# Designing a minibinder against cyanobacterial CheW

The surface this binder covers on CheW, a chemotaxis coupling protein, here from Cyanophyceae, is a patch of strands and loops beside a short helix. Hydrophobic side chains lie there among polar and acidic ones. The binder has 72 residues.

Target sequence: MIGAKAIDTETMVATPGAFDVQECFAIRVGENVRLALPADLVREVAQIPPGEVCPLPGVPAALLGVVNRTGQLCWVLDLGAFLGLTGVASEAQQLLTTILVTTGNRRLALVVTALEGIFTADQPQVVPLPQQLQQRYRELFQGLVYRRGEALALLLPETVLAHLE

Starting binder: PITVALFLILLGIDPEKNIDKDLASADIEEYEVISDDEIIAIAIVNGTKYTLIFKKNKDGKWVLKIEKEKLN

The two are predicted to dock like this:
Amino acid sequence: MIGAKAIDTETMVATPGAFDVQECFAIRVGENVRLALPADLVREVAQIPPGEVCPLPGVPAALLGVVNRTGQLCWVLDLGAFLGLTGVASEAQQLLTTILVTTGNRRLALVVTALEGIFTADQPQVVPLPQQLQQRYRELFQGLVYRRGEALALLLPETVLAHLE
Amino acid sequence: PITVALFLILLGIDPEKNIDKDLASADIEEYEVISDDEIIAIAIVNGTKYTLIFKKNKDGKWVLKIEKEKLN
Repeated sequence: MIGAKAIDTETMVATPGAFDVQECFAIRVGENVRLALPADLVREVAQIPPGEVCPLPGVPAALLGVVNRTGQLCWVLDLGAFLGLTGVASEAQQLLTTILVTTGNRRLALVVTALEGIFTADQPQVVPLPQQLQQRYRELFQGLVYRRGEALALLLPETVLAHLE
Repeated sequence: PITVALFLILLGIDPEKNIDKDLASADIEEYEVISDDEIIAIAIVNGTKYTLIFKKNKDGKWVLKIEKEKLN
């Protein structure tokens, strides 16, 4: 029954109460992966020269290093490389499009391929994915939010940091 | 609609190692969860129907098998 929807899987997951996200940043990683970040977690959007990033030895390759932003150190993560896609660090001399977030006492600059705008989610409830669809970095994506009918995977910065440690 | 690339990432499958660029950017037309260990998804690219068959192996990892069919 290939055309049948897995209706019960969308209702089987006990999701915490409505994720009250009126606004999200739409970001693209690589050519075709679209993610959403809750706008209230974003501190800054900035273009950073790659030469300002100080590399760290002994860390995963996706963790490009640290950058000094207004006297504070921010960890710089190539989000595409982190997700197993072609990262932006492979394109030398290109300014890094970064989205700066804070989580706990950490500042994290997420390098993305493009910022595709700010949007109001079609509905505030995060649409859970069936557990069968949540394999790699299981807790990394909270679910789906929709931008005028287009599905974007919701990424929380705190779960990204947990996977780096 | 969710793209094939995002669908693969959600299942822990590296799209750069498993599919070409055209398929990666296509939308999932539909999918069905057959069991805890099997998912089938459909994408259509340039008149070719791709049936994406995901089966969980003994280690609990999803493995992708692709079948093609021209729609002429």

All structures and binding effects described here are computed, not measured.

In the starting model, the binder's first helix lies against target N32, L85, L129, L133, F141 and A153, while its sheet meets target Q132 and L133. Each mutant is compared with the baseline, the best design up to that point. Edits always name binder residues.

## The amino terminus, first helix and adjoining loop

Binder P1 grazes target G149, E150 and A151, and binder V33 rests against target Q132. Is P1M/V33A an upgrade? Yes, a predicted upgrade, and it becomes the baseline. M1 forms backbone hydrogen bonds with target G149 and A151, A33 keeps the Q132 contact, and binder L6 shifts from target A153 to A151. Unlike proline, methionine leaves the backbone free of a ring, which may help it pair with the target, though neither edit is tested alone.

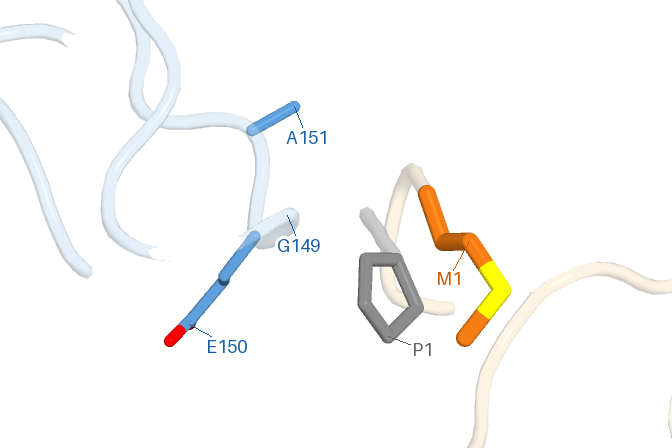
P1M beside target G149, E150 and A151, with the old side chain gray, the new one orange and target residues blue, as in all close-ups. Here and below, any dashes link polar atoms that lie close in one sampled model; the text counts only contacts that most of the models share.

Binder D14 lies against target L85, and binder E16 hydrogen-bonds to the backbone of target E31. Were the binder to carry D14E/E16F, how would it fare? Likely far worse than the baseline. No reliable bound arrangement emerges. Phenylalanine cannot make glutamate's side-chain hydrogen bond, and the longer acid at 14 may fit the loop poorly.

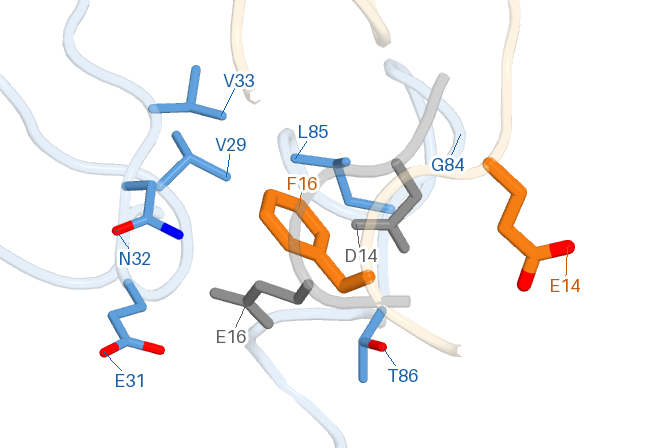
D14E/E16F near target E31, N32, V33, L85 and T86.

Binder F7 and L11 both press against target L133. How does F7I/L11R change affinity? It probably lowers it sharply. The mutant cannot be placed with confidence. Removing an aromatic ring and adding a charge plausibly spoils the hydrophobic cover over L133.

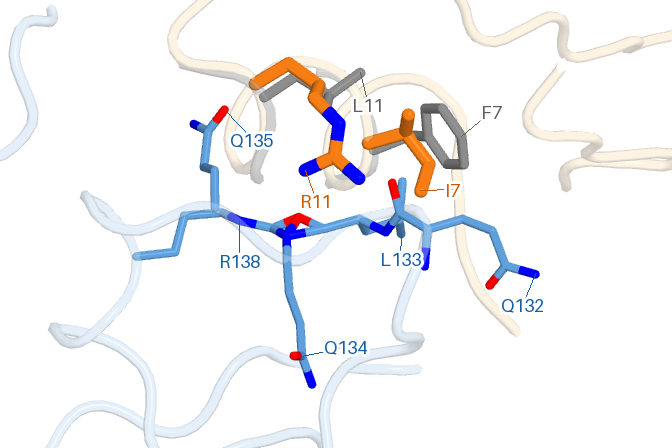
F7I/L11R laid onto the earlier pose, near target Q132, L133 and R138.

Consider L10T/D14F, where binder L10 nestles among target L129, L133 and F141 and binder D14 touches target L85. Does it raise, lower or preserve binding? It is predicted to lower it greatly, with no dependable pose. Threonine is shorter, more polar and less suited to a helix than leucine, so it may leave this hydrophobic patch underfilled. D14F could also contribute.

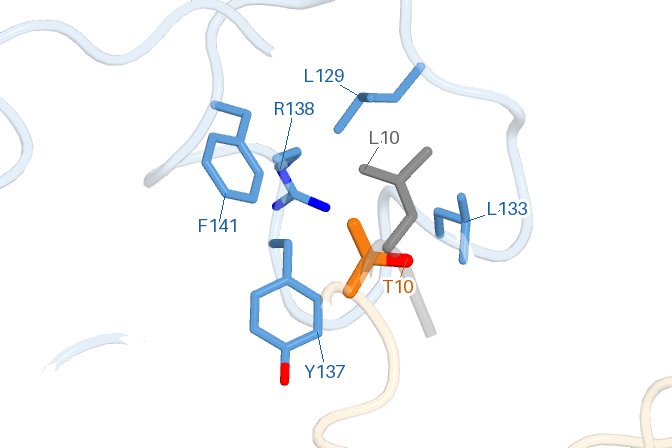
L10T among target L129, L133, Y137 and F141.

## Around target L144, A151 and L133

Binder I2 leans on target L144, while binder W62 has no lasting target contact. Is I2F/W62N an upgrade? No, a predicted downgrade. The model finds no trustworthy placement. A ring may fit poorly beside L144, or losing the large tryptophan may weaken the binder's own fold.

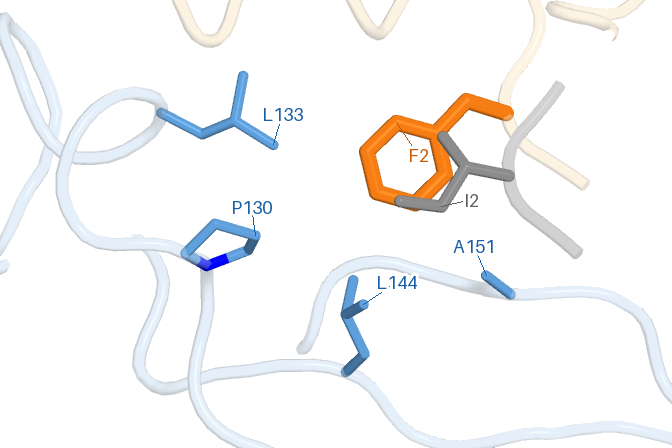
I2F near target P130, L133, L144 and A151.

How would a binder carrying I2M/L10E fare, given that I2 meets target L144 and L10 meets target L129, L133 and F141? Likely far worse than the baseline. Its position on the target becomes uncertain. Methionine stays hydrophobic, so the stronger suspect is glutamate, whose charge would be costly to bury among leucines and a phenylalanine.

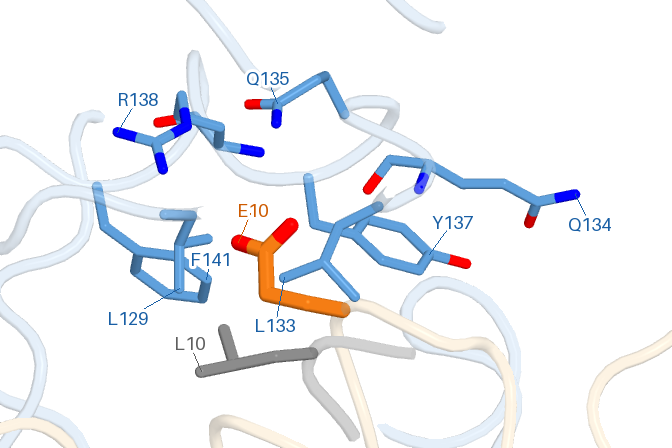
L10E near target L129, L133, R138 and F141.

Binder L6 sits against target A151 and L152, and binder I39 against target Q132. How does L6K/I39V change affinity? It probably lowers it a great deal. No convincing complex forms in the model. I39V only trims a carbon, whereas lysine brings a charge to a nonpolar stretch of strand, which seems the likelier problem.

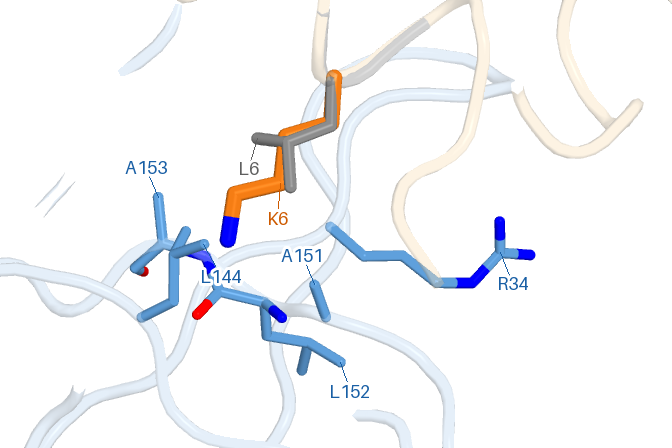
L6K laid onto the earlier pose, near target R34, L144, A151, L152 and A153.

Consider L11N/K21D, where binder L11 covers target L133 and binder K21 forms a salt bridge with target E31. Does it raise, lower or preserve binding? The prediction is that it lowers it. The binder adopts another pose, with N11 just brushing target N32 and D21 making no stable contact. Losing hydrophobic cover and turning an attraction into a possible repulsion could both dislodge it.

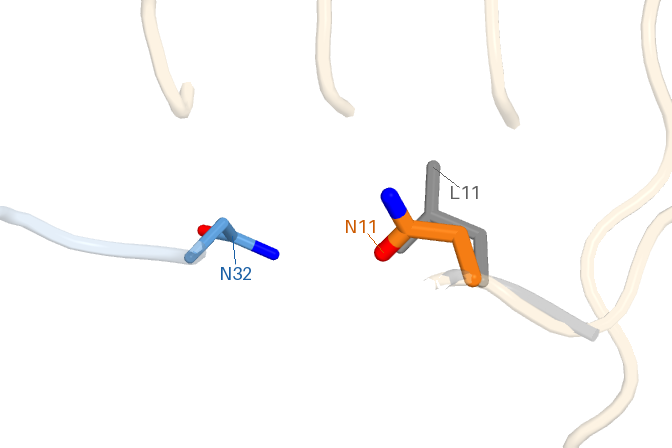
L11N near target N32, with the old binder laid onto the new pose.

## Target E150 and the L85 side

Binder T3 only skims target E150, and binder D27 has no regular target partner. Is T3P/D27Y an upgrade? Yes, a computed upgrade, and both edits join the baseline. P3 settles against target E150 and A151, while Y27 lies along E150 and hydrogen-bonds to it. Proline may stiffen the approach to the helix, and tyrosine replaces a negative charge with a donor suited to glutamate. Their separate shares are unknown.

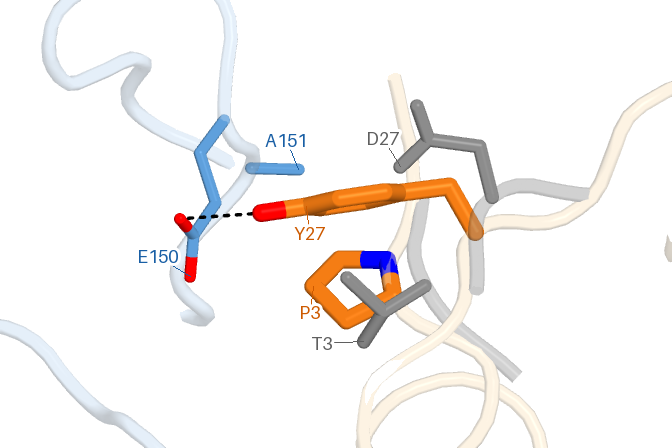
T3P/D27Y beside target E150 and A151.

Binder D14 contacts target L85, and binder K56 contacts target Q135. Were the binder to carry D14Y/K56L, how would it fare? Likely far worse than the baseline, with no credible docking. Glutamate, phenylalanine and tyrosine at 14 all appear in mutants that lose the pose. This suggests that the short aspartate suits the loop, although each comes with another edit.

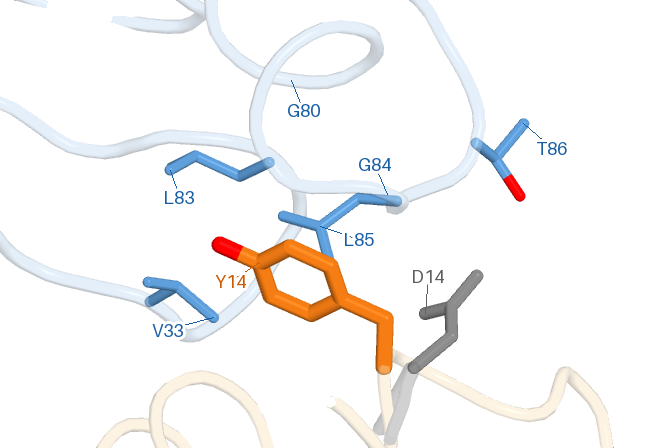
D14Y laid onto the earlier pose, near target V33, G84, L85 and T86.

Binder P15 lightly touches target V33 and L85, while binder K56 reaches target Q135. How does P15A/K56E change affinity? It probably leaves it about unchanged, and the baseline stays. Neither new residue holds a target contact, and binder I9 loses touch with target V33. These contacts seem dispensable, which points toward D14Y as the main cost in the previous mutant.

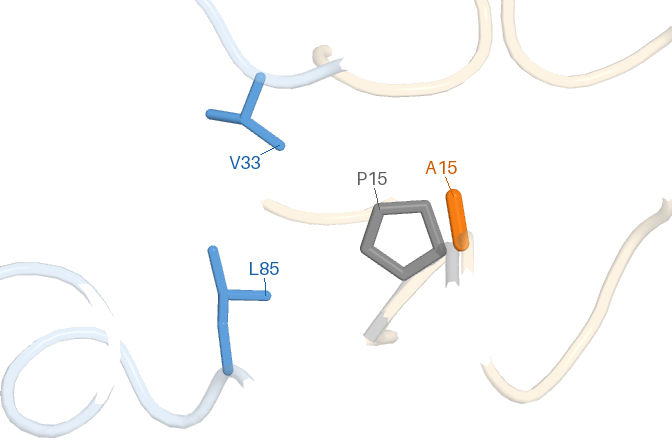
P15A near target V33 and L85.

Consider I9A/I39M, where binder I9 meets target V33 and L85 and binder I39 meets target Q132. Does it raise, lower or preserve binding? It is predicted to raise it greatly, and this mutant becomes the baseline. A9 and M39 keep the same partners, binder I2 picks up target L144, and binder L10 lets go of target L129. Alanine favors helices and may allow closer seating, while flexible methionine may adapt to Q132. The contacts alone do not explain so large a gain.

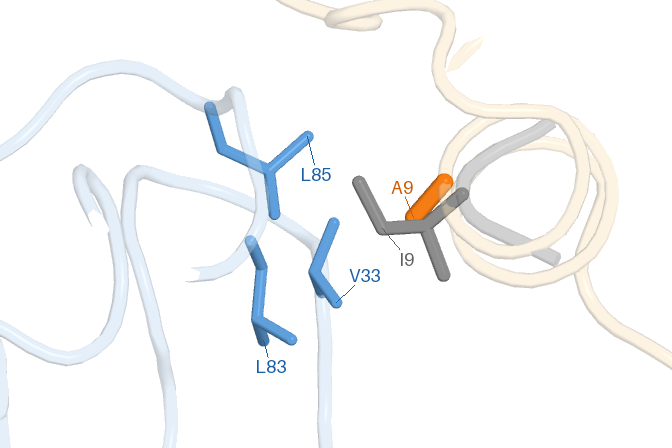
I9A beside target V33, L83 and L85.

## The first helix and its flanking contacts

Binder L6 now spans target A151, L152 and A153, and binder P15 rests on target V33. Is L6E/P15D an upgrade? No, a steep predicted downgrade. The binder has no well-defined place on the target. Since position 15 tolerated alanine, the charge at 6 is the likelier cause, echoing lysine there, though aspartate beside V33 may add a penalty.

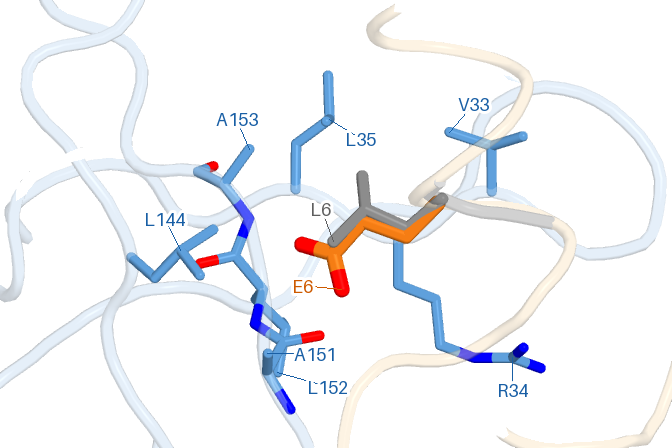
L6E laid onto the earlier pose, near target R34, L35, A151, L152 and A153.

Binder E16 lies against target G30 and E31, hydrogen-bonding to the E31 backbone, and binder A24 touches target N32. How would a binder with E16Q/A24M fare? Likely far worse than the baseline. The pose changes, Q16 loses its hold on the target, and M24 makes only glancing contact with N32. Glutamine may be a weaker partner for that backbone, or methionine may crowd N32.

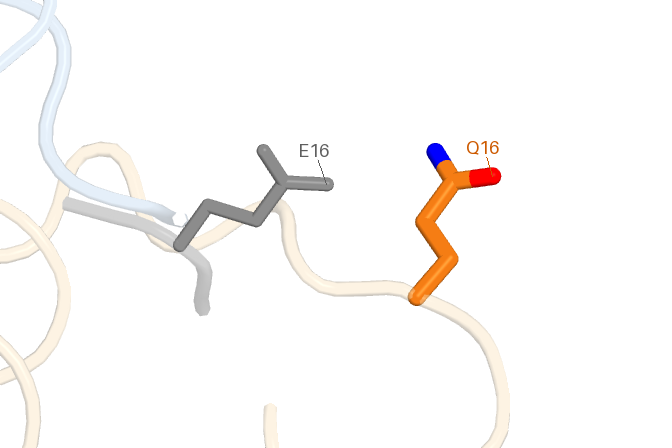
E16Q with the old binder laid onto the new pose, where no target residue is close enough to be drawn.

Binder A9 fits against target V33 and L85, and binder A24 against target N32. How does A9G/A24E change affinity? It probably lowers it. E24 gains a hydrogen bond to N32, but G9 merely grazes target L85 and Y137. Glycine removes the remaining methyl group and tends to loosen helices, so small seems useful at 9 only down to alanine. E24 may have its own cost.

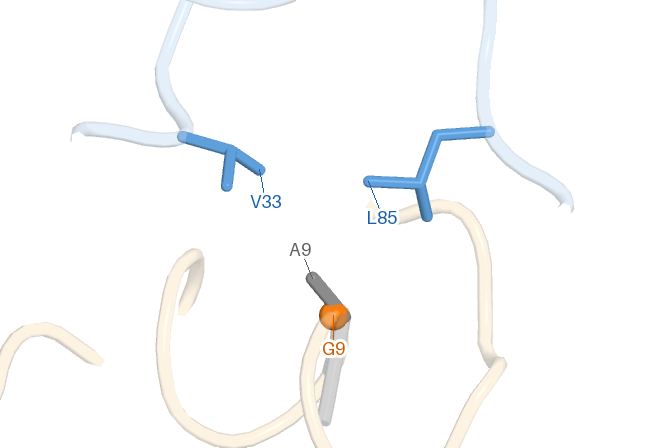
A9G beside target V33 and L85.

Consider P3L/A5V, where binder P3 meets target E150 and A151 and binder A5 meets target N32. Does it raise, lower or preserve binding? The model has it lowering binding substantially. V5 still touches N32, but L3 keeps only E150, and binder Y27 loses both its hydrogen bond and its packing there. Losing proline's rigidity or adding branched bulk at 5 may shift this end of the binder.

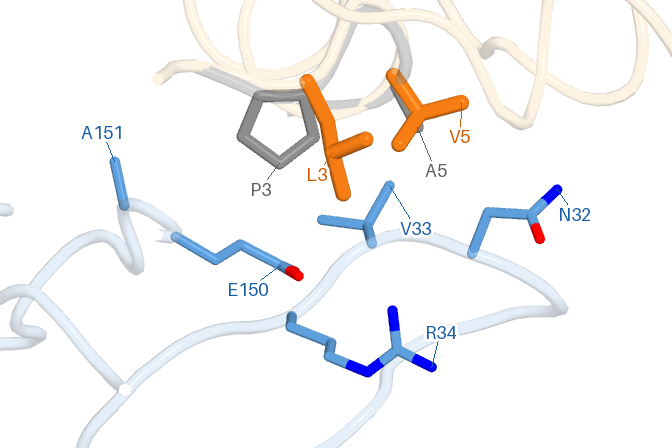
P3L/A5V near target N32, V33, R34, E150 and A151.

Binder I13 makes faint contact with target L85, while binder Y27 lies against target E150 and hydrogen-bonds to it. Is I13S/Y27W an upgrade? No, a large predicted downgrade. S13 still skims L85, and W27 stays against E150 without the hydrogen bond. The tyrosine hydroxyl may matter, though serine could also deprive the binder's loop of hydrophobic support.

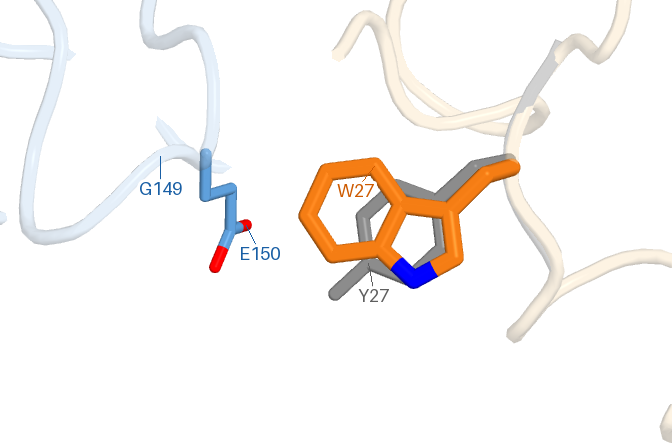
Y27W beside target G149 and E150.

Binder L6 covers target A151, L152 and A153, and binder L10 covers target L133 and F141. Were the binder to carry L6D/L10V, how would it fare? Likely far worse than the baseline. It moves to another surface, where V10 meets target V59, L63 and W75, and D6 forms a salt bridge with target R106 but sits near the like-charged E165. The move probably reflects a lost fit at the original site, so the new salt bridge is no sign of progress.

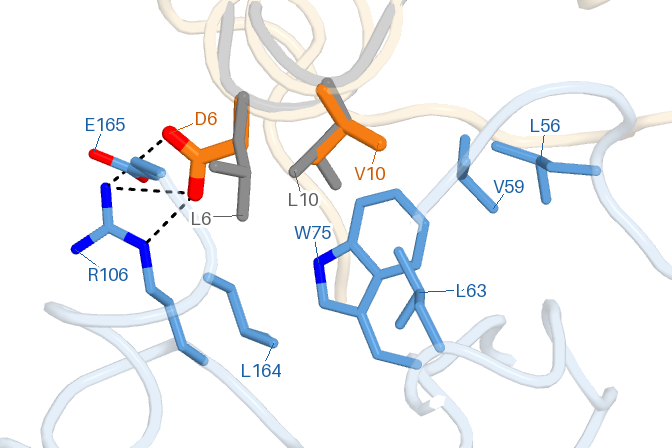
L6D/L10V near target V59, L63, W75, R106 and E165, with the old binder laid onto the new pose.

Binder A5 touches target N32, and binder L10 sits against target L133 and F141. How does A5T/L10F change affinity? It probably lowers it considerably. T5 adds a hydrogen bond to the N32 backbone, and F10 also reaches target L129, Y137 and A153. However, binder M1 loses its backbone bonds to target G149 and A151, and binder P3 leaves target E150. Extra bulk at either position may lever the amino terminus away, outweighing the local gains.

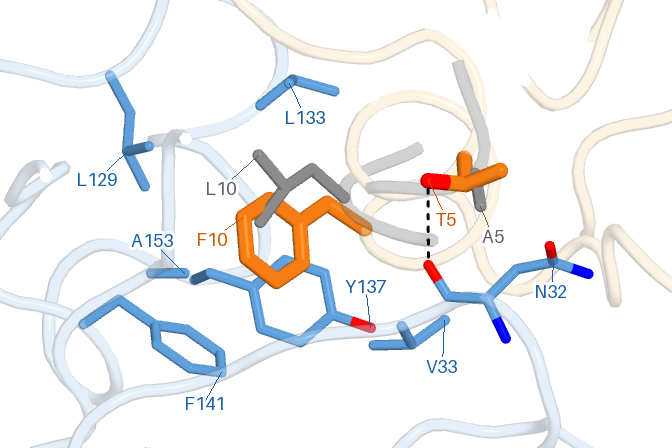
A5T/L10F near target N32, L129, L133, Y137, F141 and A153.

## What CheW asks of a binder

The best design carries P1M/T3P/I9A/D27Y/V33A/I39M. It is predicted to bind far better than the start, and its interface is modelled with confidence.

Final binder: MIPVALFLALLGIDPEKNIDKDLASAYIEEYEAISDDEMIAIAIVNGTKYTLIFKKNKDGKWVLKIEKEKLN

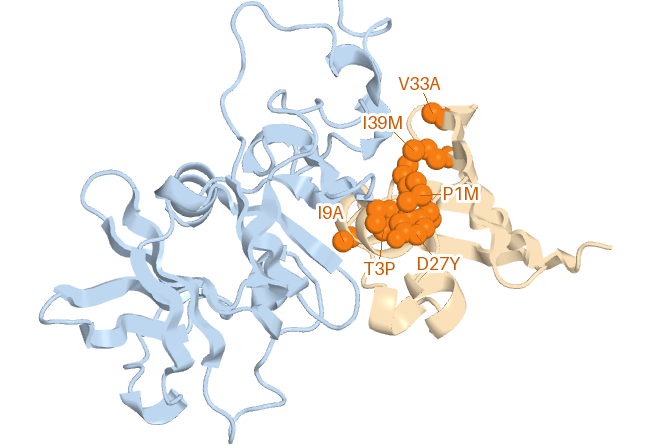
The final complex, with the target pale blue, the binder pale orange and side chains that differ from the start as orange spheres.

Because the edits come in pairs, preferences at single positions remain inferences. The predictions favor a hydrophobic face on the first helix: binder L6 against target A151, L152 and A153, L10 against target L133 and F141, and F7 and L11 over L133. They also favor alanine at 5, facing target N32, and at 9, facing target V33 and L85.

At one edge, the models favor binder M1 pairing with the backbone of target G149 and A151, I2 against target L144, P3 against target E150 and A151, and Y27 offering its hydroxyl to E150. At the other, they favor the short acid D14, which touches target L85 and hydrogen-bonds to target T86 in the final model, along with E16 at the target E31 backbone and a small A24 by N32. Binder A33 and M39 supply nonpolar contact with target Q132, while positions 15 and 56 appear more forgiving.

The predictions argue against charged or polar residues at binder positions 6, 10 and 11, a smaller or larger substitute for L10, glycine at 9, and added bulk at 5, 14 or 24. They favor side chains sized to keep the helix and both edges seated together, even over ones that make more local contacts.